Nanobody design against an insect protein phosphatase

The target was a protein phosphatase from Neoptera, possibly a single domain of it. The site was a largely helical surface, with leucines and a methionine among polar and charged side chains.

Target sequence: ISLVCFHFFRPECADTSQFQVEDGDVILLATDGVFDNVPDSLLLAELVRAQGSKDPMQLQLVANTIALMARTLAFDETYMSPFAIQARANGISTQGGKPDDITVLLAIVAL

Starting nanobody: QVQLVESGGGVVQPGRSLRLSCAASGSTSSIEVMGWYRQAPGKQRELVASIHISIGFTNYADSVKGRFTISRDNSKNTMYLQMNSLKPEDTAVYYCYAVVVTYSGGRSITVYLYWGQGTQVTVSS

Predicted complex (target, then binder):
Amino acid sequence: ISLVCFHFFRPECADTSQFQVEDGDVILLATDGVFDNVPDSLLLAELVRAQGSKDPMQLQLVANTIALMARTLAFDETYMSPFAIQARANGISTQGGKPDDITVLLAIVAL
Amino acid sequence: QVQLVESGGGVVQPGRSLRLSCAASGSTSSIEVMGWYRQAPGKQRELVASIHISIGFTNYADSVKGRFTISRDNSKNTMYLQMNSLKPEDTAVYYCYAVVVTYSGGRSITVYLYWGQGTQVTVSS
Repeated sequence: ISLVCFHFFRPECADTSQFQVEDGDVILLATDGVFDNVPDSLLLAELVRAQGSKDPMQLQLVANTIALMARTLAFDETYMSPFAIQARANGISTQGGKPDDITVLLAIVAL
Repeated sequence: QVQLVESGGGVVQPGRSLRLSCAASGSTSSIEVMGWYRQAPGKQRELVASIHISIGFTNYADSVKGRFTISRDNSKNTMYLQMNSLKPEDTAVYYCYAVVVTYSGGRSITVYLYWGQGTQVTVSS
């Protein structure tokens, strides 16, 4: 059983943050096309496969899976996406995924 | 706590089929992903297939697409891997795995990775 720390970043945000990191942490940088369509739980379930990896090809395979999942969900018109859930919480009646640009970048902290 | 028990492995000739089963028991309601890895002698463990429980999304290694099918029976907490058109390069120990994602107060998220004991699949003439 592994405990994994994950850091999510949205590059389109004009925000800066500082975080303490530990060896083996997984950093995910992704555009809204990922976060608007893929809930944290699904992201984390894929990211656990990248934990501690030093092989760039294995990281790329995980990133590709996340991107494919995001694209699949973005075009599902009945899926209650994170975007749709947030919009409904703010009074906007909508459902389905949200097609948008998808970029996924993974990094493993090595100290 | 999740326990995973594989079954269905064996020795078969090329071109034949096998069906692997993975029965999950324990605290199974929080399982987010189930799937299969395999490891051939002298090689790294590789993902074969996975299924995301809540959304039904499936993922397959390129080497098995079109030949292998992952499925799940919710009522029995059992996952299956149907392996058709088996080739000698499919020879490996196959491991069932499951991922549980839990949330606790204060925005803490814990991810648990569980493995089965493995079942041998041997494809040889």

All structures and binding effects here were computed, not measured, and may be mistaken. Numbering runs sequentially along each chain, not by an antibody scheme. Residues belong to the nanobody unless marked as the target's. Each mutant was made from, and compared with, the best design so far.

Mutant 1. F57L+V101P+Y103E altered CDR2 and CDR3. F57 had packed against target L68, M69 and T72, and V101 against target S41 and L44, while Y103 hydrogen-bonded to that serine's backbone. Predicted affinity fell sharply, and no reliable complex emerged. A lost ring, a proline-distorted loop or the new charge could each have been responsible.

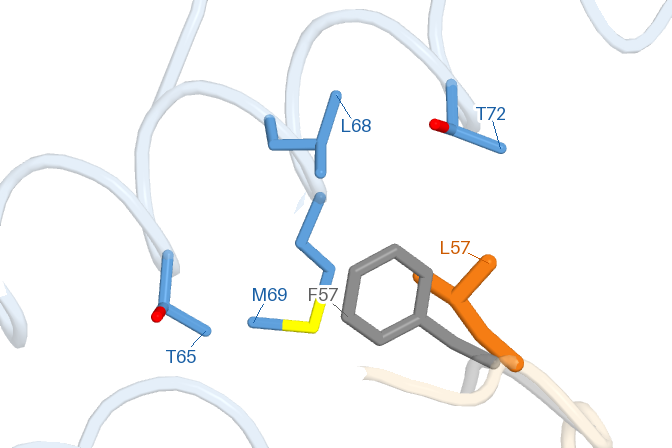
F57L near target L68, M69 and T72, with the old side chain gray, the new one orange and target residues blue. Only one of the repeated predictions is pictured each time, with dashes for its possible hydrogen bonds; the text follows the consensus of the predictions, so the two can differ.

Mutant 2. E32K+F57Y+L113W reversed a CDR1 charge that grazed target S41, L42 and A45, added a hydroxyl to the ring beside target M69, and enlarged a CDR3 leucine resting on target V48. This was a much poorer predicted binder. Without a dependable pose, the mutations could not be told apart.

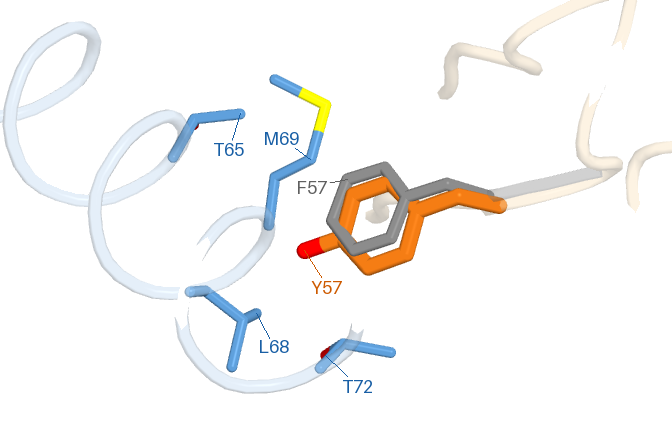
F57Y beside target L68, M69 and T72.

Mutant 3. F57L+Y112S removed the aromatic rings lying on the target's L68, M69 and T72 patch and on target I1, respectively. The mutant underperformed badly in silico, and its placement was uncertain. Leucine may have covered that patch too poorly, although Y112S could also have contributed.

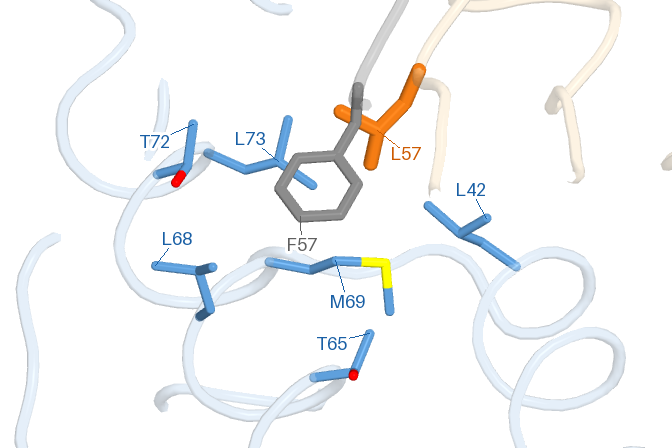
F57L among target L68, M69, T72 and L73.

Mutant 4. Y103D+Y112M replaced the CDR3 tyrosines touching target S41 and I1. Predicted affinity rose, and this became the best design so far. D103 made no lasting contact, while M112 still touched target I1. Y97 gained packing on target R49, but V33 lost target A45 and V101 lost target L44. These shifts did not clearly explain the gain.

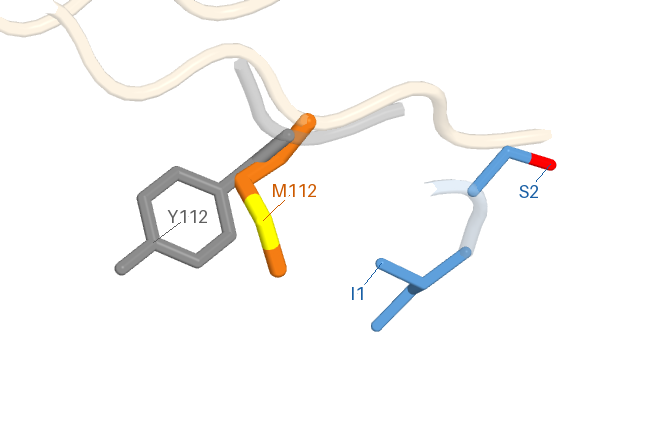
Y112M near target I1 and S2.

Mutant 5. H52M+I55D changed the middle of CDR2. H52 had hydrogen-bonded to target E46 and packed on target L42 and M69, while I55 lay against target L42, M69 and L73. Predicted affinity dropped steeply, with no trustworthy pose. Burying aspartate among greasy side chains was a plausible cause, though it was not tested alone.

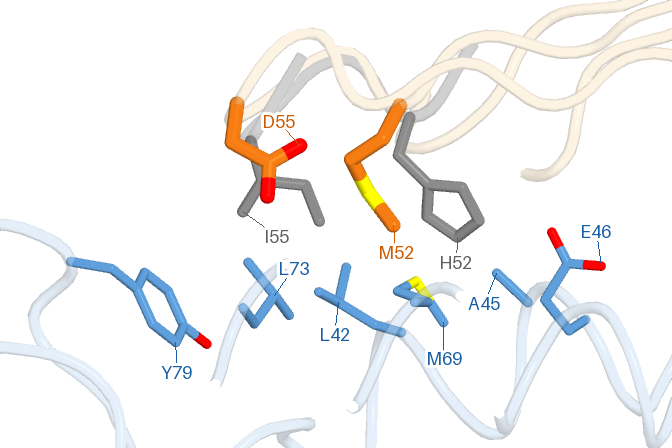
H52M+I55D near target L42, E46, M69 and L73.

Mutant 6. N59R+V99L lengthened a CDR2 residue hydrogen-bonded to target T65 and a CDR3 residue packed on target A45 and V48. The result was a poorer predicted binder with a shifted pose. R59 traded target T65 for a salt bridge to target E46, but came close to the like-charged target R49. L99 touched target L44 and A45, and framework Y37 lost its hydrogen bond to target R49. Repulsion or extra bulk may have outweighed the salt bridge.

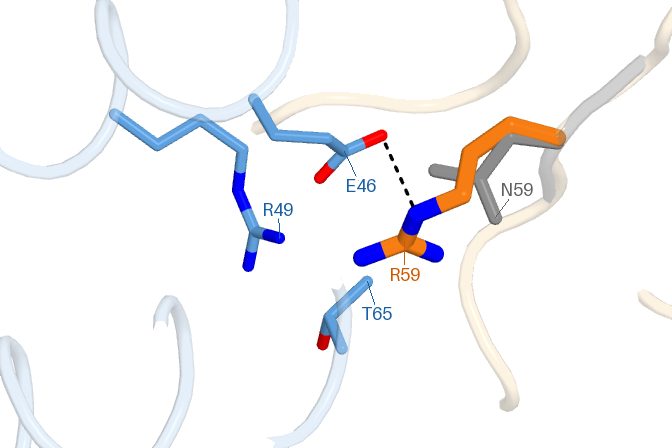
N59R with target E46, R49 and T65.

Mutant 7. F57L+V101I+L113D shrank the ring on target L68, M69 and T72, enlarged the valine on target S41, and put a charge where leucine had brushed target I1 and V48. It underperformed heavily in silico and could not be placed with confidence. F57L was again a suspect, though again in company.

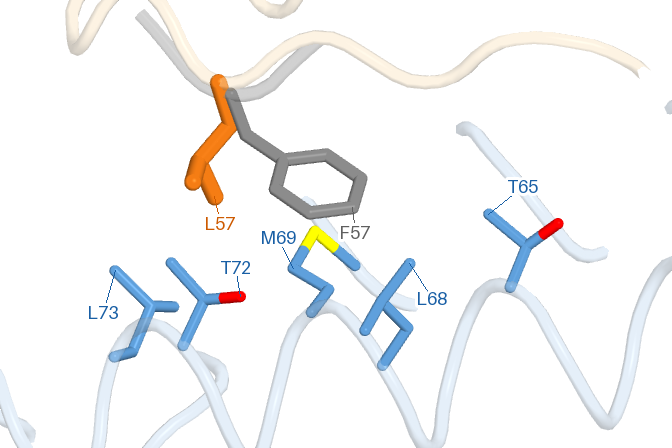
F57L facing target L68, M69 and T72.

Mutant 8. H52F+F57Y+L113T altered both CDR2 rings flanking target M69, including the hydrogen-bond partner of target E46, along with the leucine grazing target V48. Predicted affinity fell a long way, and no convincing complex formed. As in mutant 2, a hydroxyl at position 57 may have suited its mostly nonpolar surroundings poorly.

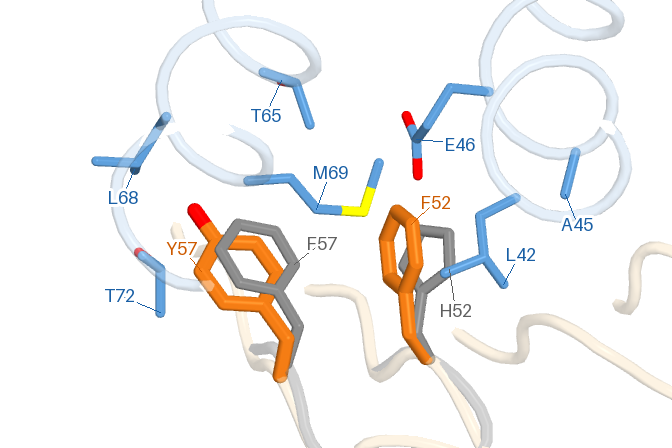
H52F+F57Y near target E46, L68, M69 and T72.

Mutant 9. H52Y+V101I+I109V changed the histidine on target L42, E46 and M69, and the CDR3 residues on target S41 and L44, respectively. This was a poorer predicted binder. Y52 kept the hydrogen bond to target E46 but lost target L42. I101 added target A45, while V109 hardly reached target L44. Thinner hydrophobic packing may have caused the decline.

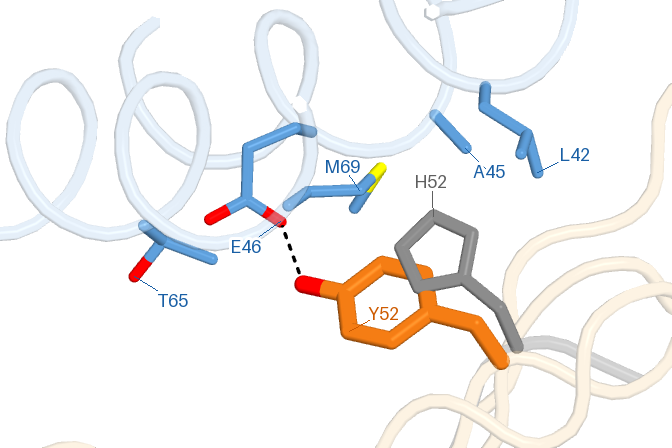
H52Y beside target L42, E46 and M69.

Mutant 10. H52F alone replaced the histidine that hydrogen-bonded to target E46 and touched target L42 and M69. It outperformed the best design so far in silico and took its place. F52 packed on target E46, T65 and M69, and V101 gained target A45. The hydrogen bond was evidently dispensable, and a nonpolar ring probably suited the methionine's neighborhood better. This also pointed to F57Y or L113T as the trouble in mutant 8.

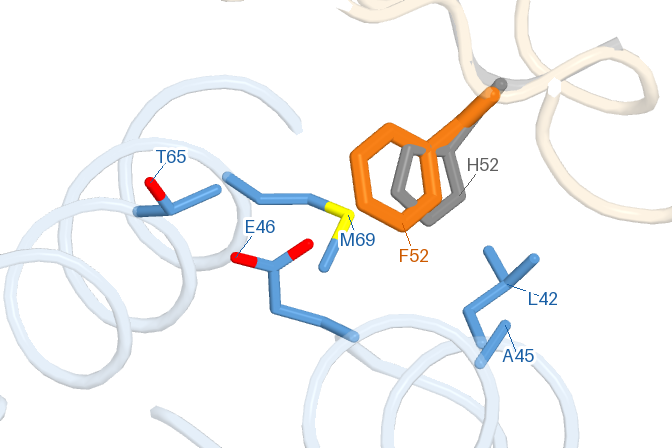
H52F with target E46, T65 and M69.

Mutant 11. Y97F removed just the hydroxyl from a tyrosine at the base of CDR3 that packed on target R49. Predicted affinity fell drastically, leaving no reliable pose. Packing alone did not explain this, but the hydroxyl may have supported the loop or favored the polar setting near the arginine.

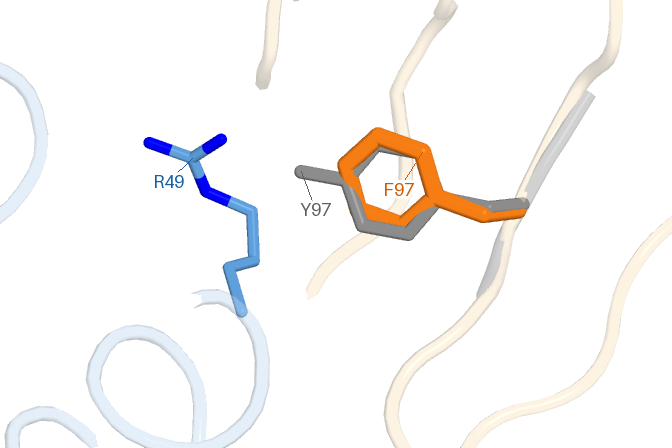
Y97F next to target R49.

Mutant 12. E32D+D103Y shortened the acid that skimmed target S41, L42 and A45, and restored tyrosine where aspartate had no stable partner. Predicted affinity was essentially unchanged, so neither mutation was kept. D32 hydrogen-bonded to target S41, and Y103 to its backbone. However, Y97 lost target R49 and V111 lost target L44, so gains and losses may have canceled.

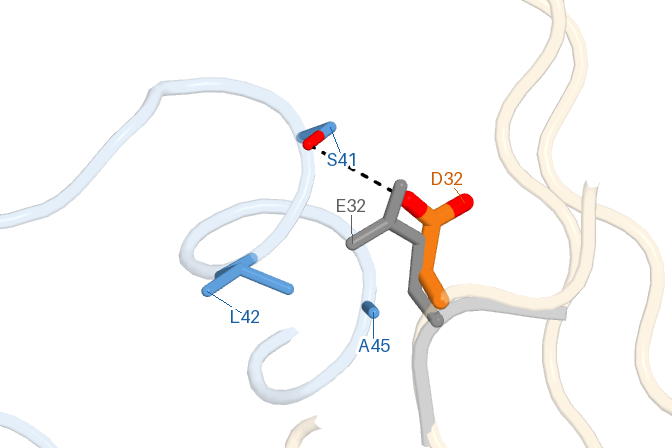
E32D near target S41, L42 and A45.

Mutant 13. E32D+I109Y+V111T paired the same shortening near target S41 with changes to I109, which packed on target L44, and V111, which packed on target L44 and V48. This was a better predicted binder, and all three mutations were carried forward. D32 hydrogen-bonded to target S41. Y109 still covered target L44 while packing on and hydrogen-bonding to target D40, and T111 retained target V48. I55 also reached target Y79. Polar anchors bordering the packed surface probably helped, though no mutation was isolated.

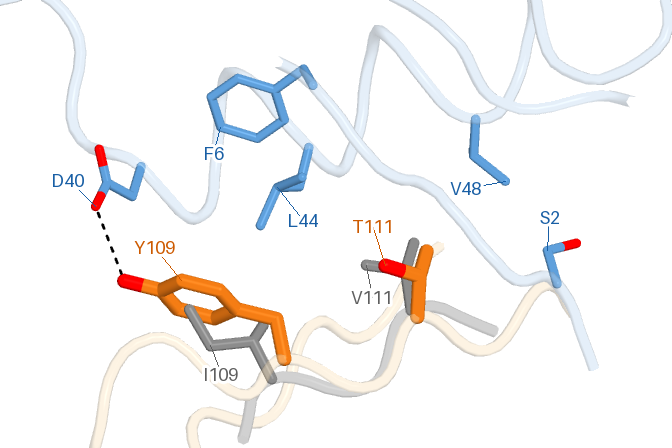
V111T+I109Y near target D40, L44 and V48.

Mutant 14. T111G deleted the side chain resting on target V48. The mutant underperformed in silico. G111 only brushed target S2, L3, V4 and V48, and although T110 picked up target L3, D32 lost its hydrogen bond to target S41. Glycine likely left a gap and loosened CDR3.

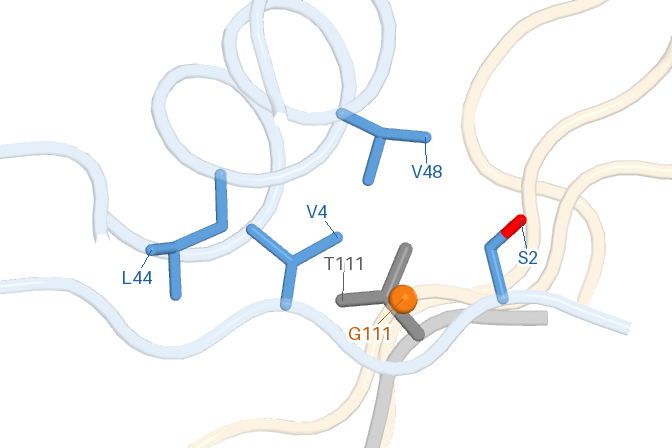
T111G near target S2, V4 and V48.

Mutant 15. D32Q+V101Y changed the hydrogen-bond partner of target S41 and the valine nestled against target S41, L44 and A45. It was a far poorer predicted binder, with no credible pose. Tyrosine may have been too large for the valine's space, or glutamine too long to keep the bond.

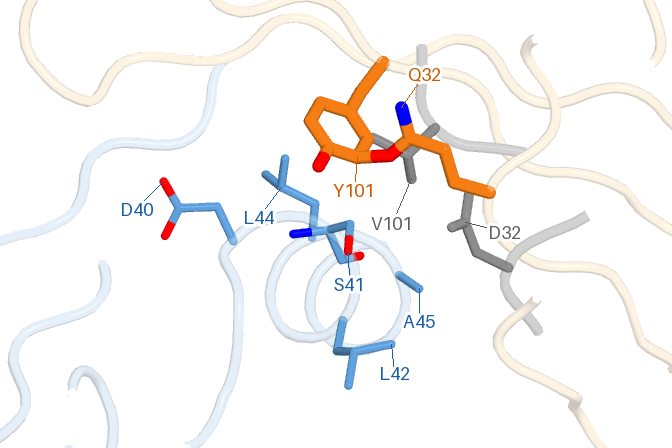
V101Y+D32Q around target S41, L44 and A45.

Mutant 16. Y109V+T111V+M112Y replaced the tyrosine on target D40 and L44, the threonine on target V48, and a methionine that by then had no steady contact. Predicted affinity fell. V109 and V111 touched target L44 and V48, respectively, and Y112 reached target I1. The hydrogen bonds from position 109 to target D40 and from D32 to target S41 both vanished, which probably contributed.

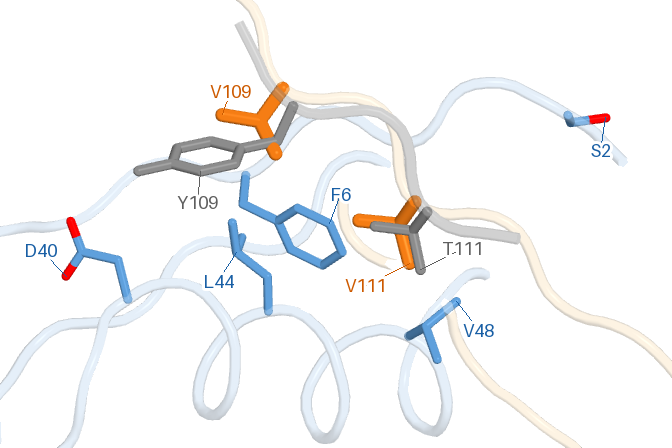
T111V+Y109V near target D40, L44 and V48.

The best design overall was mutant 13, carrying E32D+H52F+Y103D+I109Y+V111T+Y112M. It was a far better predicted binder than the starting nanobody, with a confidently modelled interface.

Final nanobody: QVQLVESGGGVVQPGRSLRLSCAASGSTSSIDVMGWYRQAPGKQRELVASIFISIGFTNYADSVKGRFTISRDNSKNTMYLQMNSLKPEDTAVYYCYAVVVTDSGGRSYTTMLYWGQGTQVTVSS

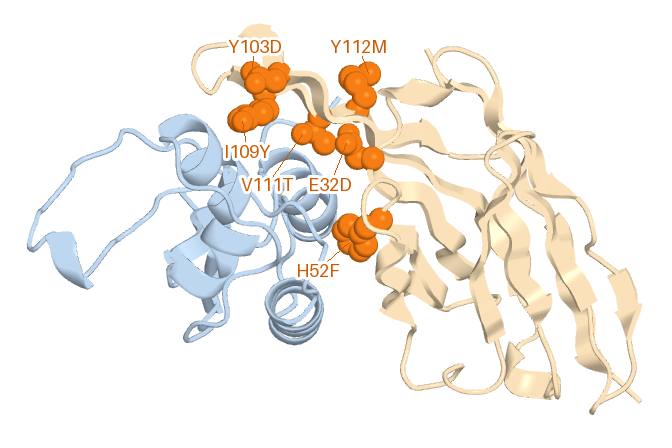
The final complex, with the target pale blue, the nanobody pale orange and side chains differing from the start as orange spheres.

The predictions favored nonpolar CDR2 side chains around target M69: F52, I55 and F57, which also covered target L42, L68, T72 and L73. Compact V33, V99, V101 and T111 lined the target helix from S41 to V48. Polar groups bordered this core, with D32 bonding to target S41, Y109 to target D40, N59 to target T65 and Y37 to target R49.

The clearest preferences, each tested alone, were phenylalanine over histidine at 52, tyrosine over phenylalanine at 97, and threonine over glycine at 111. More tentatively, because these changes came in combinations, the predictions argued against replacing F57, placing an acid at 55 or arginine at 59, enlarging V99 or V101, and shrinking position 109 to valine.